The starting design was a 125-residue nanobody that sat against a toxin from Alphaproteobacteria, with CDR1 and CDR2 on a helical surface and CDR3 alongside a loop near the target's N-terminus. All structures and effects on binding described here were predicted by computation, and none was measured.

Target sequence: MKQLRISPAALADLDRIWDYTAANWGDDQAERYLRKIQKACDDISTRRNSGSSAEHVRAGYRKMPVGSHLLFFRLADDGVTELMRILHQSMDVPAHLPKPE

Starting nanobody: QVQLQESGGGLVQAGGSLRLSCTTSGFGLLLVVMSWFRQAPGEEREFVGAIRPDDGSTDYADSVEGRFTISRDNAKNTFYLQMNSLKTEDTAVYYCANSNLYGGRVTLPEEYVVWGQGTQVTVSS

Predicted complex (target, then binder):
């Protein structure tokens, strides 16, 4: 069973990625790009791909590249994997992750 | 920030049809489950149906299967509930919702994090 929780911040990231991609390359390219992100989410949700450690950025975080972006996710206390952010690979990643608890 | 707005509710006679729309302010809908729920007075919200992000497959409550159809139009940031063969027991406020889960249980209201304000559907005999 697929199970991945998408945080409100990651949903907002998706909207920004759509807006940027559609504005620069049109709706068809934006849909294709979001389908790549969807595929990566599917891989995370089924645990076919666990990404790589992002421990050096934030304890407990993992990352997975998709196109020009990185998916940041973690295993939440309830056992569900949570997609925390989708950040462009050139961003200052620590500044954009939620505070450690 | 994702916001949802329902429209298309109203008064209709039993046996009739009505189409509800849910328009979103965001386009992350390809990655989340979108659903319709309904709530009659004094009752808890009841699952009506959902559309999944990966393949567009739909699930319906037994009480509406065969009569209601969910579809979406990604270019318009809208998804729809086509309601046919309406019955008086379909009278309710109808809500659209999106979950923050990719997959999982679609029938549980607690799995949904963004809700519309609701649109009233009244089916008269």
């Amino acid at each position: 069973m697929k199970q991945l929780r998408i945080s409100p911040a990651a949903l907002a990231d998706l909207d920004r990625i759509w807006d940027y991609t559609a504005a620069n390359w049109g709706d068809d390219q934006a849909e294709r790009y979001l389908r790549k992100i969807q595929k990566a989410c599917d891989d995370i949700s089924t645990r076919r791909n666990s990404g790589s450690s992002a421990e050096h950025v934030r304890a407990g975080y993992r990352k997975m590249p998709v196109g020009s972006h990185l998916l940041f996710f973690r295993l939440a206390d309830d056992g569900v994997t949570e997609l925390m952010r989708i950040l462009h690979q050139s961003m200052d990643v620590p500044a954009h992750l939620p505070k450690p608890e | 920030q994702v916001q949802l707005q329902e429209s298309g509710g109203g008064l209709v006679q039993a046996g009739g049809s009505l189409r509800l729309s849910c328009t979103t302010s965001g386009f992350g809908l390809l990655l989340v489950v979108m659903s319709w729920f309904r709530q009659a007075p004094g009752e808890e919200r009841e699952f009506v149906g959902a559309i999944r992000p990966d393949d567009g497959s739909t699930d319906y409550a037994d009480s509406v299967e065969g009569r209601f159809t969910i579809s979406r139009d990604n270019a318009k940031n809208t998804f729809y509930l086509q309601m046919n063969s309406l019955k008086t027991e379909d009278t309710a406020v109808y809500y659209c919702a999106n979950s923050n889960l990719y997959g999982g249980r679609v029938t549980l209201p607690e799995e949904y994090v963004v809700w519309g304000q609701g649109t009233q559907v009244t089916v008269s005999s």

Residues were numbered sequentially along each chain, without an antibody scheme. In CDR1, Phe27 lay against target Trp18, Leu30 against target Leu34 and Arg35, and Leu31 against target Leu14 and Gln38. In CDR2, the backbone of Pro53 hydrogen-bonded to target Gln38, and Asp54 formed a salt bridge with target Lys2. In CDR3, Asn100 and Tyr102 made main-chain hydrogen bonds with target Ile6 and Leu4, respectively, while Leu101 rested on target Arg5. Each variant was compared with the parent sequence, meaning the best design up to that point.

The first variant carried arginine in place of Leu30, and it outperformed the starting design by a wide margin in silico. Leucine had touched target Leu34 and Arg35 and made a backbone hydrogen bond to target Gln38. Arginine kept the Leu34 contact, lay against target Trp18 and formed a salt bridge with target Glu31. Its long aliphatic stem and charged tip probably suited a hydrophobic patch bordered by an acid. The variant became the parent sequence.

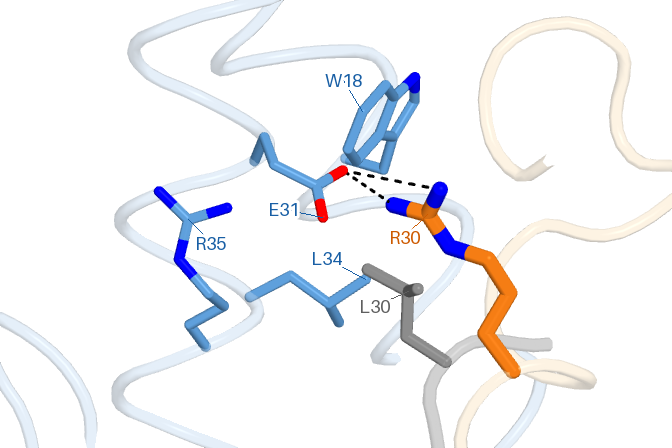
Arginine in place of Leu30 near target Trp18, Glu31, Leu34 and Arg35, with the old side chain gray, the new one orange and target residues blue. Each close-up shows one of several predicted models, with close polar atoms joined by dashes; only those that persist from model to model count as bonds in the text.

Aspartate in place of Asn100 was predicted to impair binding severely. The CDR3 asparagine had rested on target Arg5 and paired its backbone with that of target Ile6. Aspartate still touched Ile6 but lost the hydrogen bond, forming a salt bridge with target Lys2 as the nanobody shifted. Binder Phe27 also lost its backbone hydrogen bond to target Asp15. The contacts gained in the new pose apparently did not repay these losses, and Asn100 was retained.

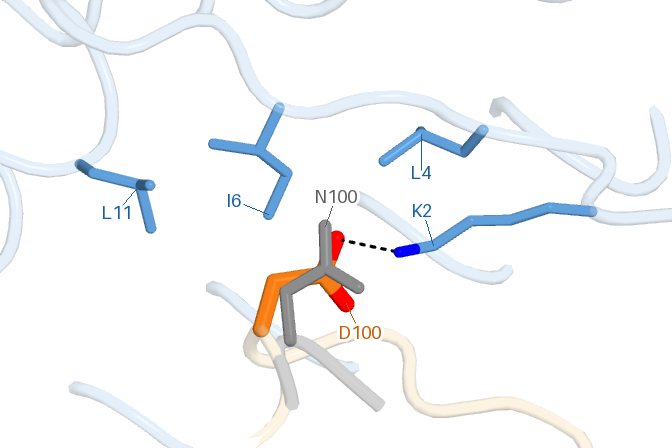
Aspartate in place of Asn100, with the old binder superposed on the new pose beside target Lys2, Leu4, Ile6 and Leu11.

With lysine in place of Gly26 and methionine in place of Asn100, the modelled interface deteriorated sharply. In the parent sequence, Gly26 of CDR1 had grazed target Asp15, while Asn100 held the target loop at Arg5 and Ile6. The variant could not be placed reliably on the target, so there were no new contacts to interpret and neither mutation could be blamed alone. Both were discarded.

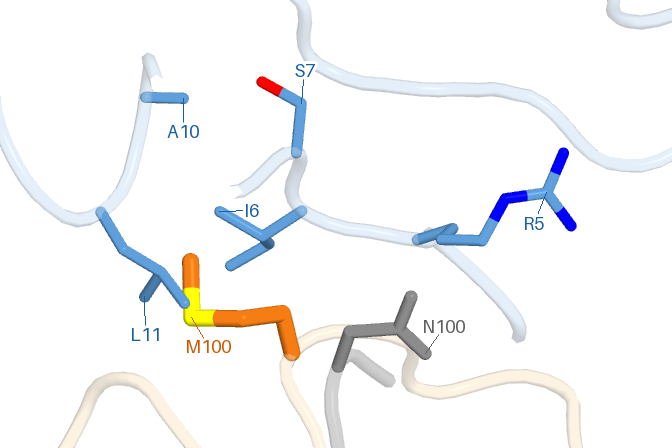
Methionine in place of Asn100, superposed on the earlier pose near target Arg5, Ile6, Ser7, Ala10 and Leu11.

A variant with asparagine in place of Gly26 outperformed the parent sequence in silico. Where glycine had scarcely reached target Asp15, asparagine settled against it. A small polar side chain plausibly added contact while remaining compatible with the charged helix surface. Asn26 was carried forward alongside Arg30.

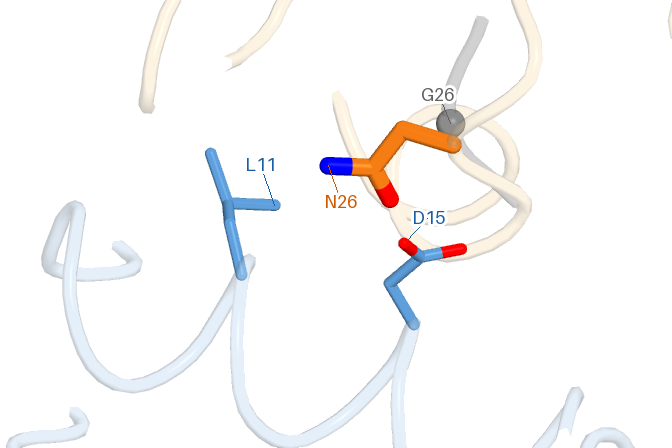
Asparagine in place of Gly26, beside target Leu11 and Asp15.

Valine in place of Gly28 greatly impaired predicted binding. This CDR1 glycine had only brushed target Leu11, Leu14 and Asp15, and with valine no dependable pose emerged. There may have been too little room against the helix for a side chain, or CDR1 may have needed a backbone conformation that glycine adopts most easily. The mutation was not kept.

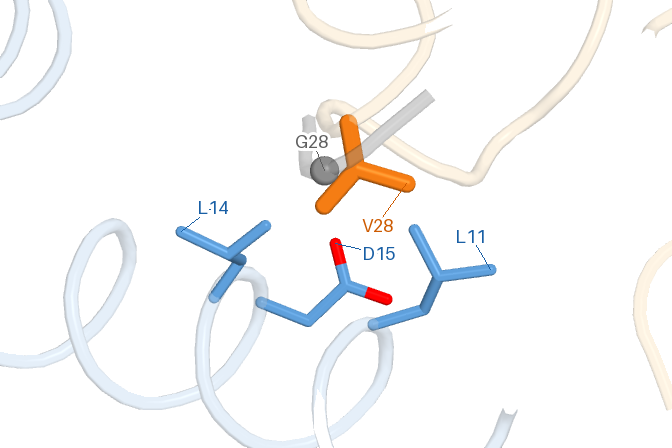
Valine in place of Gly28, with target Leu11, Leu14 and Asp15.

The next variant combined glycine in place of Asn26 with leucine in place of Asn100, and it underperformed badly in silico. It removed the side chains that had touched target Asp15 and Arg5, respectively, and its position on the target was uncertain. Glycine had already ranked below asparagine at position 26, but this pair could not show how the loss was divided. The parent sequence stood.

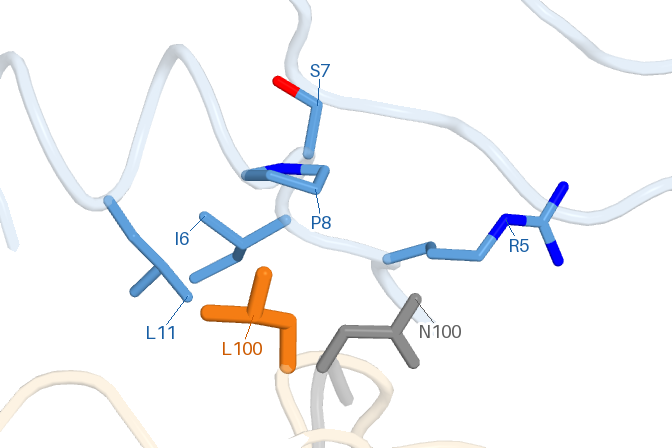
Leucine in place of Asn100 in the double variant, overlaid on the earlier pose near target Arg5, Ile6, Ser7, Pro8 and Leu11.

On its own, leucine in place of Asn100 was also predicted to impair binding severely. No credible pose replaced the one in which asparagine met target Arg5 and Ile6, so this mutation was sufficient for a large loss even with binder Asn26 present. Since leucine and asparagine are broadly similar in size, the loss of polarity was a likely cause. Asn100 again remained.

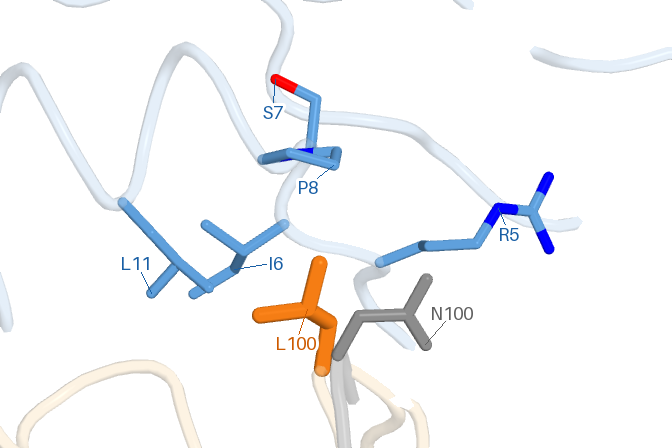
Leucine in place of Asn100 alone, overlaid on the earlier pose near target Arg5, Ile6, Ser7, Pro8 and Leu11.

Leucine in place of Gly28 caused the modelled interface to deteriorate drastically. Glycine's glancing approach to target Leu11, Leu14 and Asp15 gave way to a complex with no well-defined arrangement. Leucine lacks valine's branch next to the backbone, so their shared result suggested a problem with added bulk or with losing glycine itself. Gly28 was preserved.

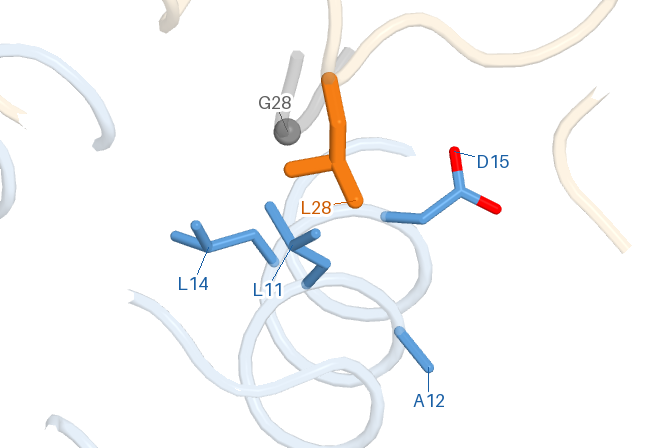
Leucine in place of Gly28, with target Leu11, Ala12, Leu14 and Asp15.

Threonine in place of Asp54, together with serine in place of Leu101, left predicted binding essentially unchanged. In CDR2, Asp54 had lain close to the like charge of target Asp42, whereas the neutral threonine only skimmed target Gln38 and Asp42. In CDR3, serine touched target Lys2 instead of Gln3 and Arg5. Relief of repulsion may have offset the loss of leucine's packing, or both mutations may have mattered little. Neither was adopted.

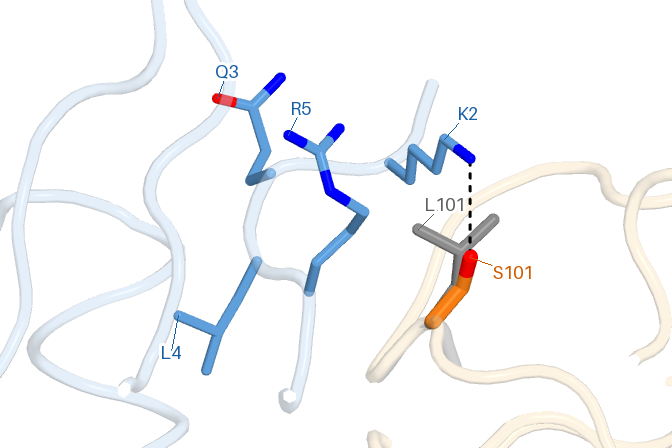
Serine in place of Leu101, alongside target Lys2, Gln3, Leu4 and Arg5.

Lysine in place of Phe27 and aspartate in place of Asn100 were together predicted to improve binding. Lysine preserved phenylalanine's backbone hydrogen bond to target Asp15 and its contact with target Trp18, and it added salt bridges to target Asp15 and Asp19. Aspartate this time sat as asparagine had, against target Arg5 and paired with the backbone of target Ile6. The new charge pairs offered a plausible explanation, but lysine was not tested alone, and the earlier result for aspartate suggested that its effect depended on the surrounding sequence. Both mutations entered the parent sequence.

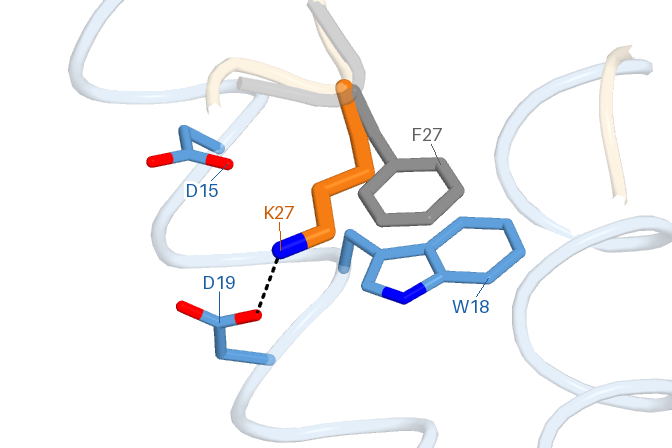
Lysine in place of Phe27, near target Asp15, Trp18 and Asp19.

With isoleucine in place of Leu101, the nanobody underperformed in silico. Leucine had leaned on target Arg5, and isoleucine touched both that residue and target Gln3, so the contacts did not explain the decline. Leu101 stayed.

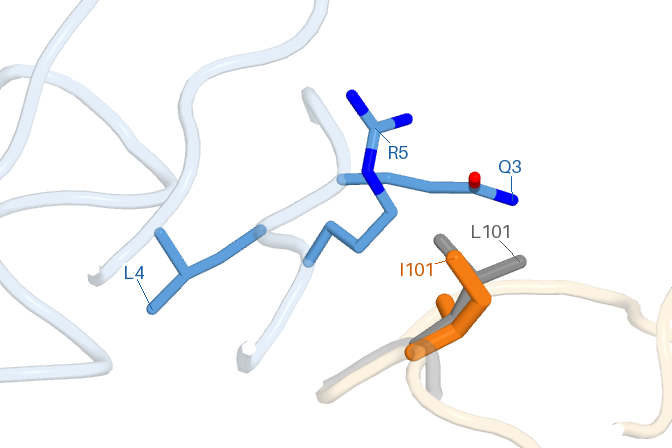
Isoleucine in place of Leu101, beside target Gln3, Leu4 and Arg5.

Arginine in place of Lys27 performed about as well as the parent sequence in silico. It kept the backbone hydrogen bond to target Asp15 and the contact with target Trp18, but lacked lysine's salt bridges to target Asp15 and Asp19. A positive charge near these acids may therefore have mattered more than any particular pairing. With no clear gain, Lys27 was retained.

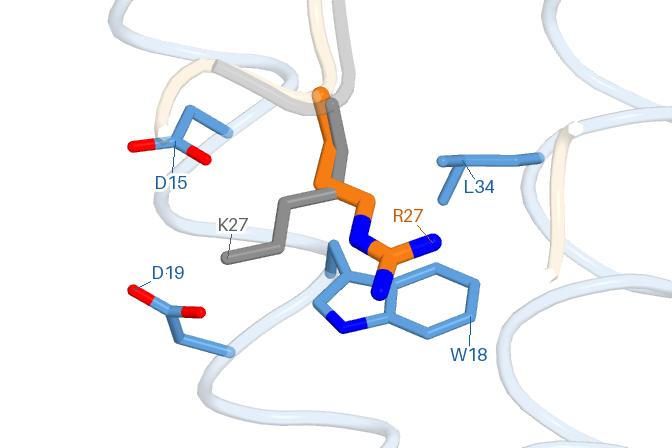
Arginine in place of Lys27, with target Asp15, Trp18, Asp19 and Leu34.

Glycine in place of Asp100 was predicted to impair binding greatly. The main-chain hydrogen bond with target Ile6 survived, but the contact with target Arg5 disappeared, and binder Arg30 lost its salt bridge to target Glu31. Backbone pairing alone thus seemed insufficient, perhaps because a short polar side chain also steadied CDR3. The variant was set aside.

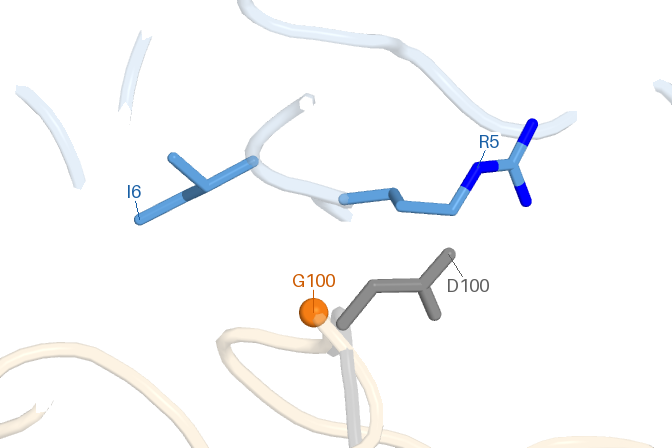
Glycine in place of Asp100, next to target Arg5 and Ile6.

When phenylalanine was introduced in place of Lys27 and threonine in place of Val32, the modelled interface deteriorated. Phenylalanine maintained the backbone hydrogen bond and the contact with target Trp18, but could not form salt bridges with target Asp15 and Asp19. Further along CDR1, valine had packed against target Ile6, whereas the more polar threonine made only marginal contact with target Ile6 and Leu11. Either loss could have contributed, and neither mutation was kept.

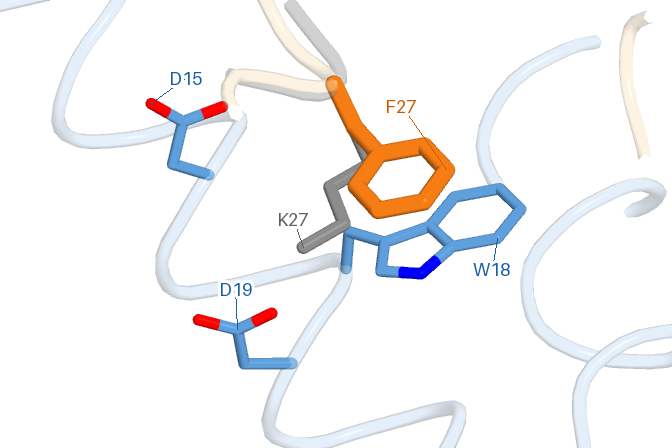
Phenylalanine in place of Lys27, near target Asp15, Trp18 and Asp19.

A variant bearing isoleucine in place of Tyr102 underperformed by a large margin in silico. Tyrosine had spanned the target's loop and helix, touching Leu4, Gln38, Cys41, Asp42 and Ser45 and hydrogen-bonding to the backbone of Gln38. Isoleucine kept the main-chain bond with target Leu4 and touched target Leu4, Ile6 and Cys41, but lost the other helix contacts. Hydrophobic packing apparently could not replace the ring's reach and its hydroxyl, and Tyr102 remained.

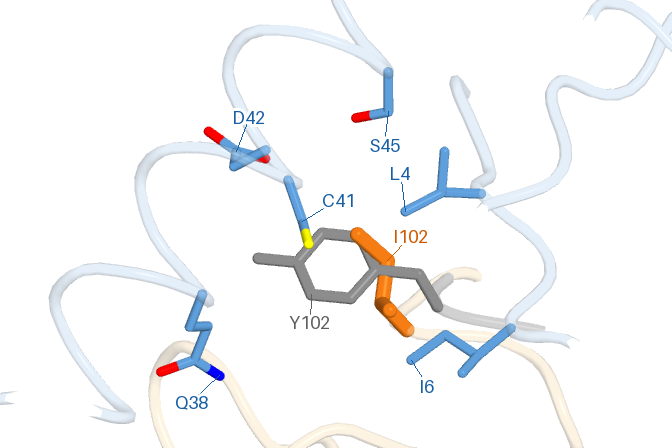
Isoleucine in place of Tyr102, among target Leu4, Ile6, Gln38, Cys41, Asp42 and Ser45.

Glutamine in place of Gly103 impaired predicted binding. This CDR3 glycine had made no consistent contact, whereas glutamine touched target Gln3 and hydrogen-bonded to target Ser45 and the backbone of target Lys2. These additions did not account for the result, which may have reflected a conformational cost of replacing glycine. The parent sequence was unchanged.

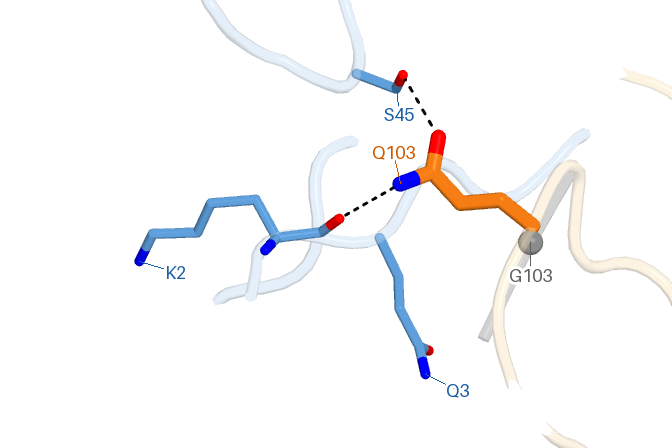
Glutamine in place of Gly103, near target Lys2, Gln3 and Ser45.

With glutamine in place of Tyr102, the modelled interface deteriorated severely. Only a contact with target Leu4 remained at this position, without the main-chain hydrogen bond or any of tyrosine's helix contacts. A flexible polar side chain thus seemed no more able than an aliphatic one to stand in for the aromatic ring, and the mutation was rejected.

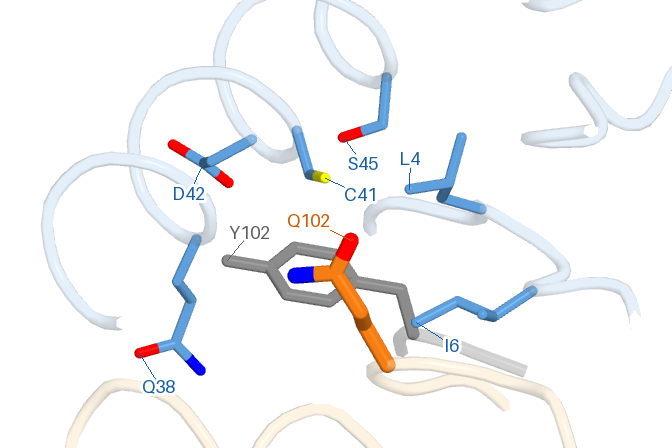
Glutamine in place of Tyr102, among target Leu4, Ile6, Gln38, Cys41, Asp42 and Ser45.

The best design overall carried asparagine in place of Gly26, lysine in place of Phe27, arginine in place of Leu30 and aspartate in place of Asn100. It far outperformed the starting design in silico, and its interface was predicted with confidence.

Final nanobody: QVQLQESGGGLVQAGGSLRLSCTTSNKGLRLVVMSWFRQAPGEEREFVGAIRPDDGSTDYADSVEGRFTISRDNAKNTFYLQMNSLKTEDTAVYYCANSDLYGGRVTLPEEYVVWGQGTQVTVSS

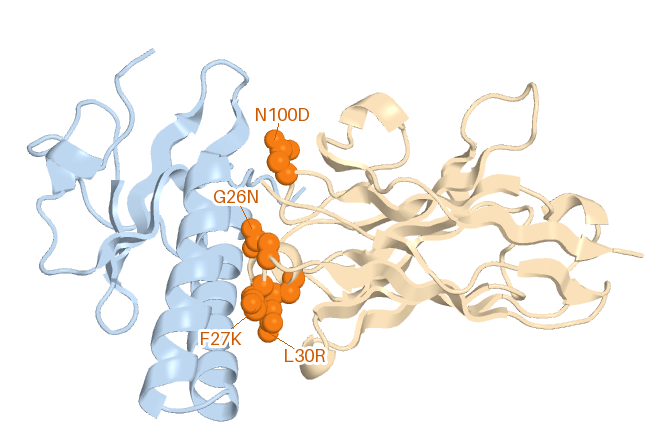
The whole final complex, with the target pale blue, the binder pale orange and side chains that differ from the start as orange spheres.

Taken together, the predictions favored a binder that matched the acidic residues of the target's helices while pairing its backbone with the target's N-terminal loop. In CDR1, this meant arginine at position 30 to cover target Trp18 and Leu34 and reach Glu31, lysine or arginine at 27 near target Asp15 and Asp19, and asparagine at 26. Binder Leu29, Leu31 and Val32 supplied hydrophobic contact with target Leu11, Leu14 and Ile6, respectively. In CDR3, the predictions favored tyrosine at 102 to bridge loop and helix, leucine over isoleucine at 101, and a short polar side chain at 100, where aspartate was accommodated in the design bearing Asn26 and Lys27 but not in an earlier one lacking both. They disfavored added bulk at binder Gly28 or Gly103, a hydrophobic residue or glycine at 100, and loss of the tyrosine at 102.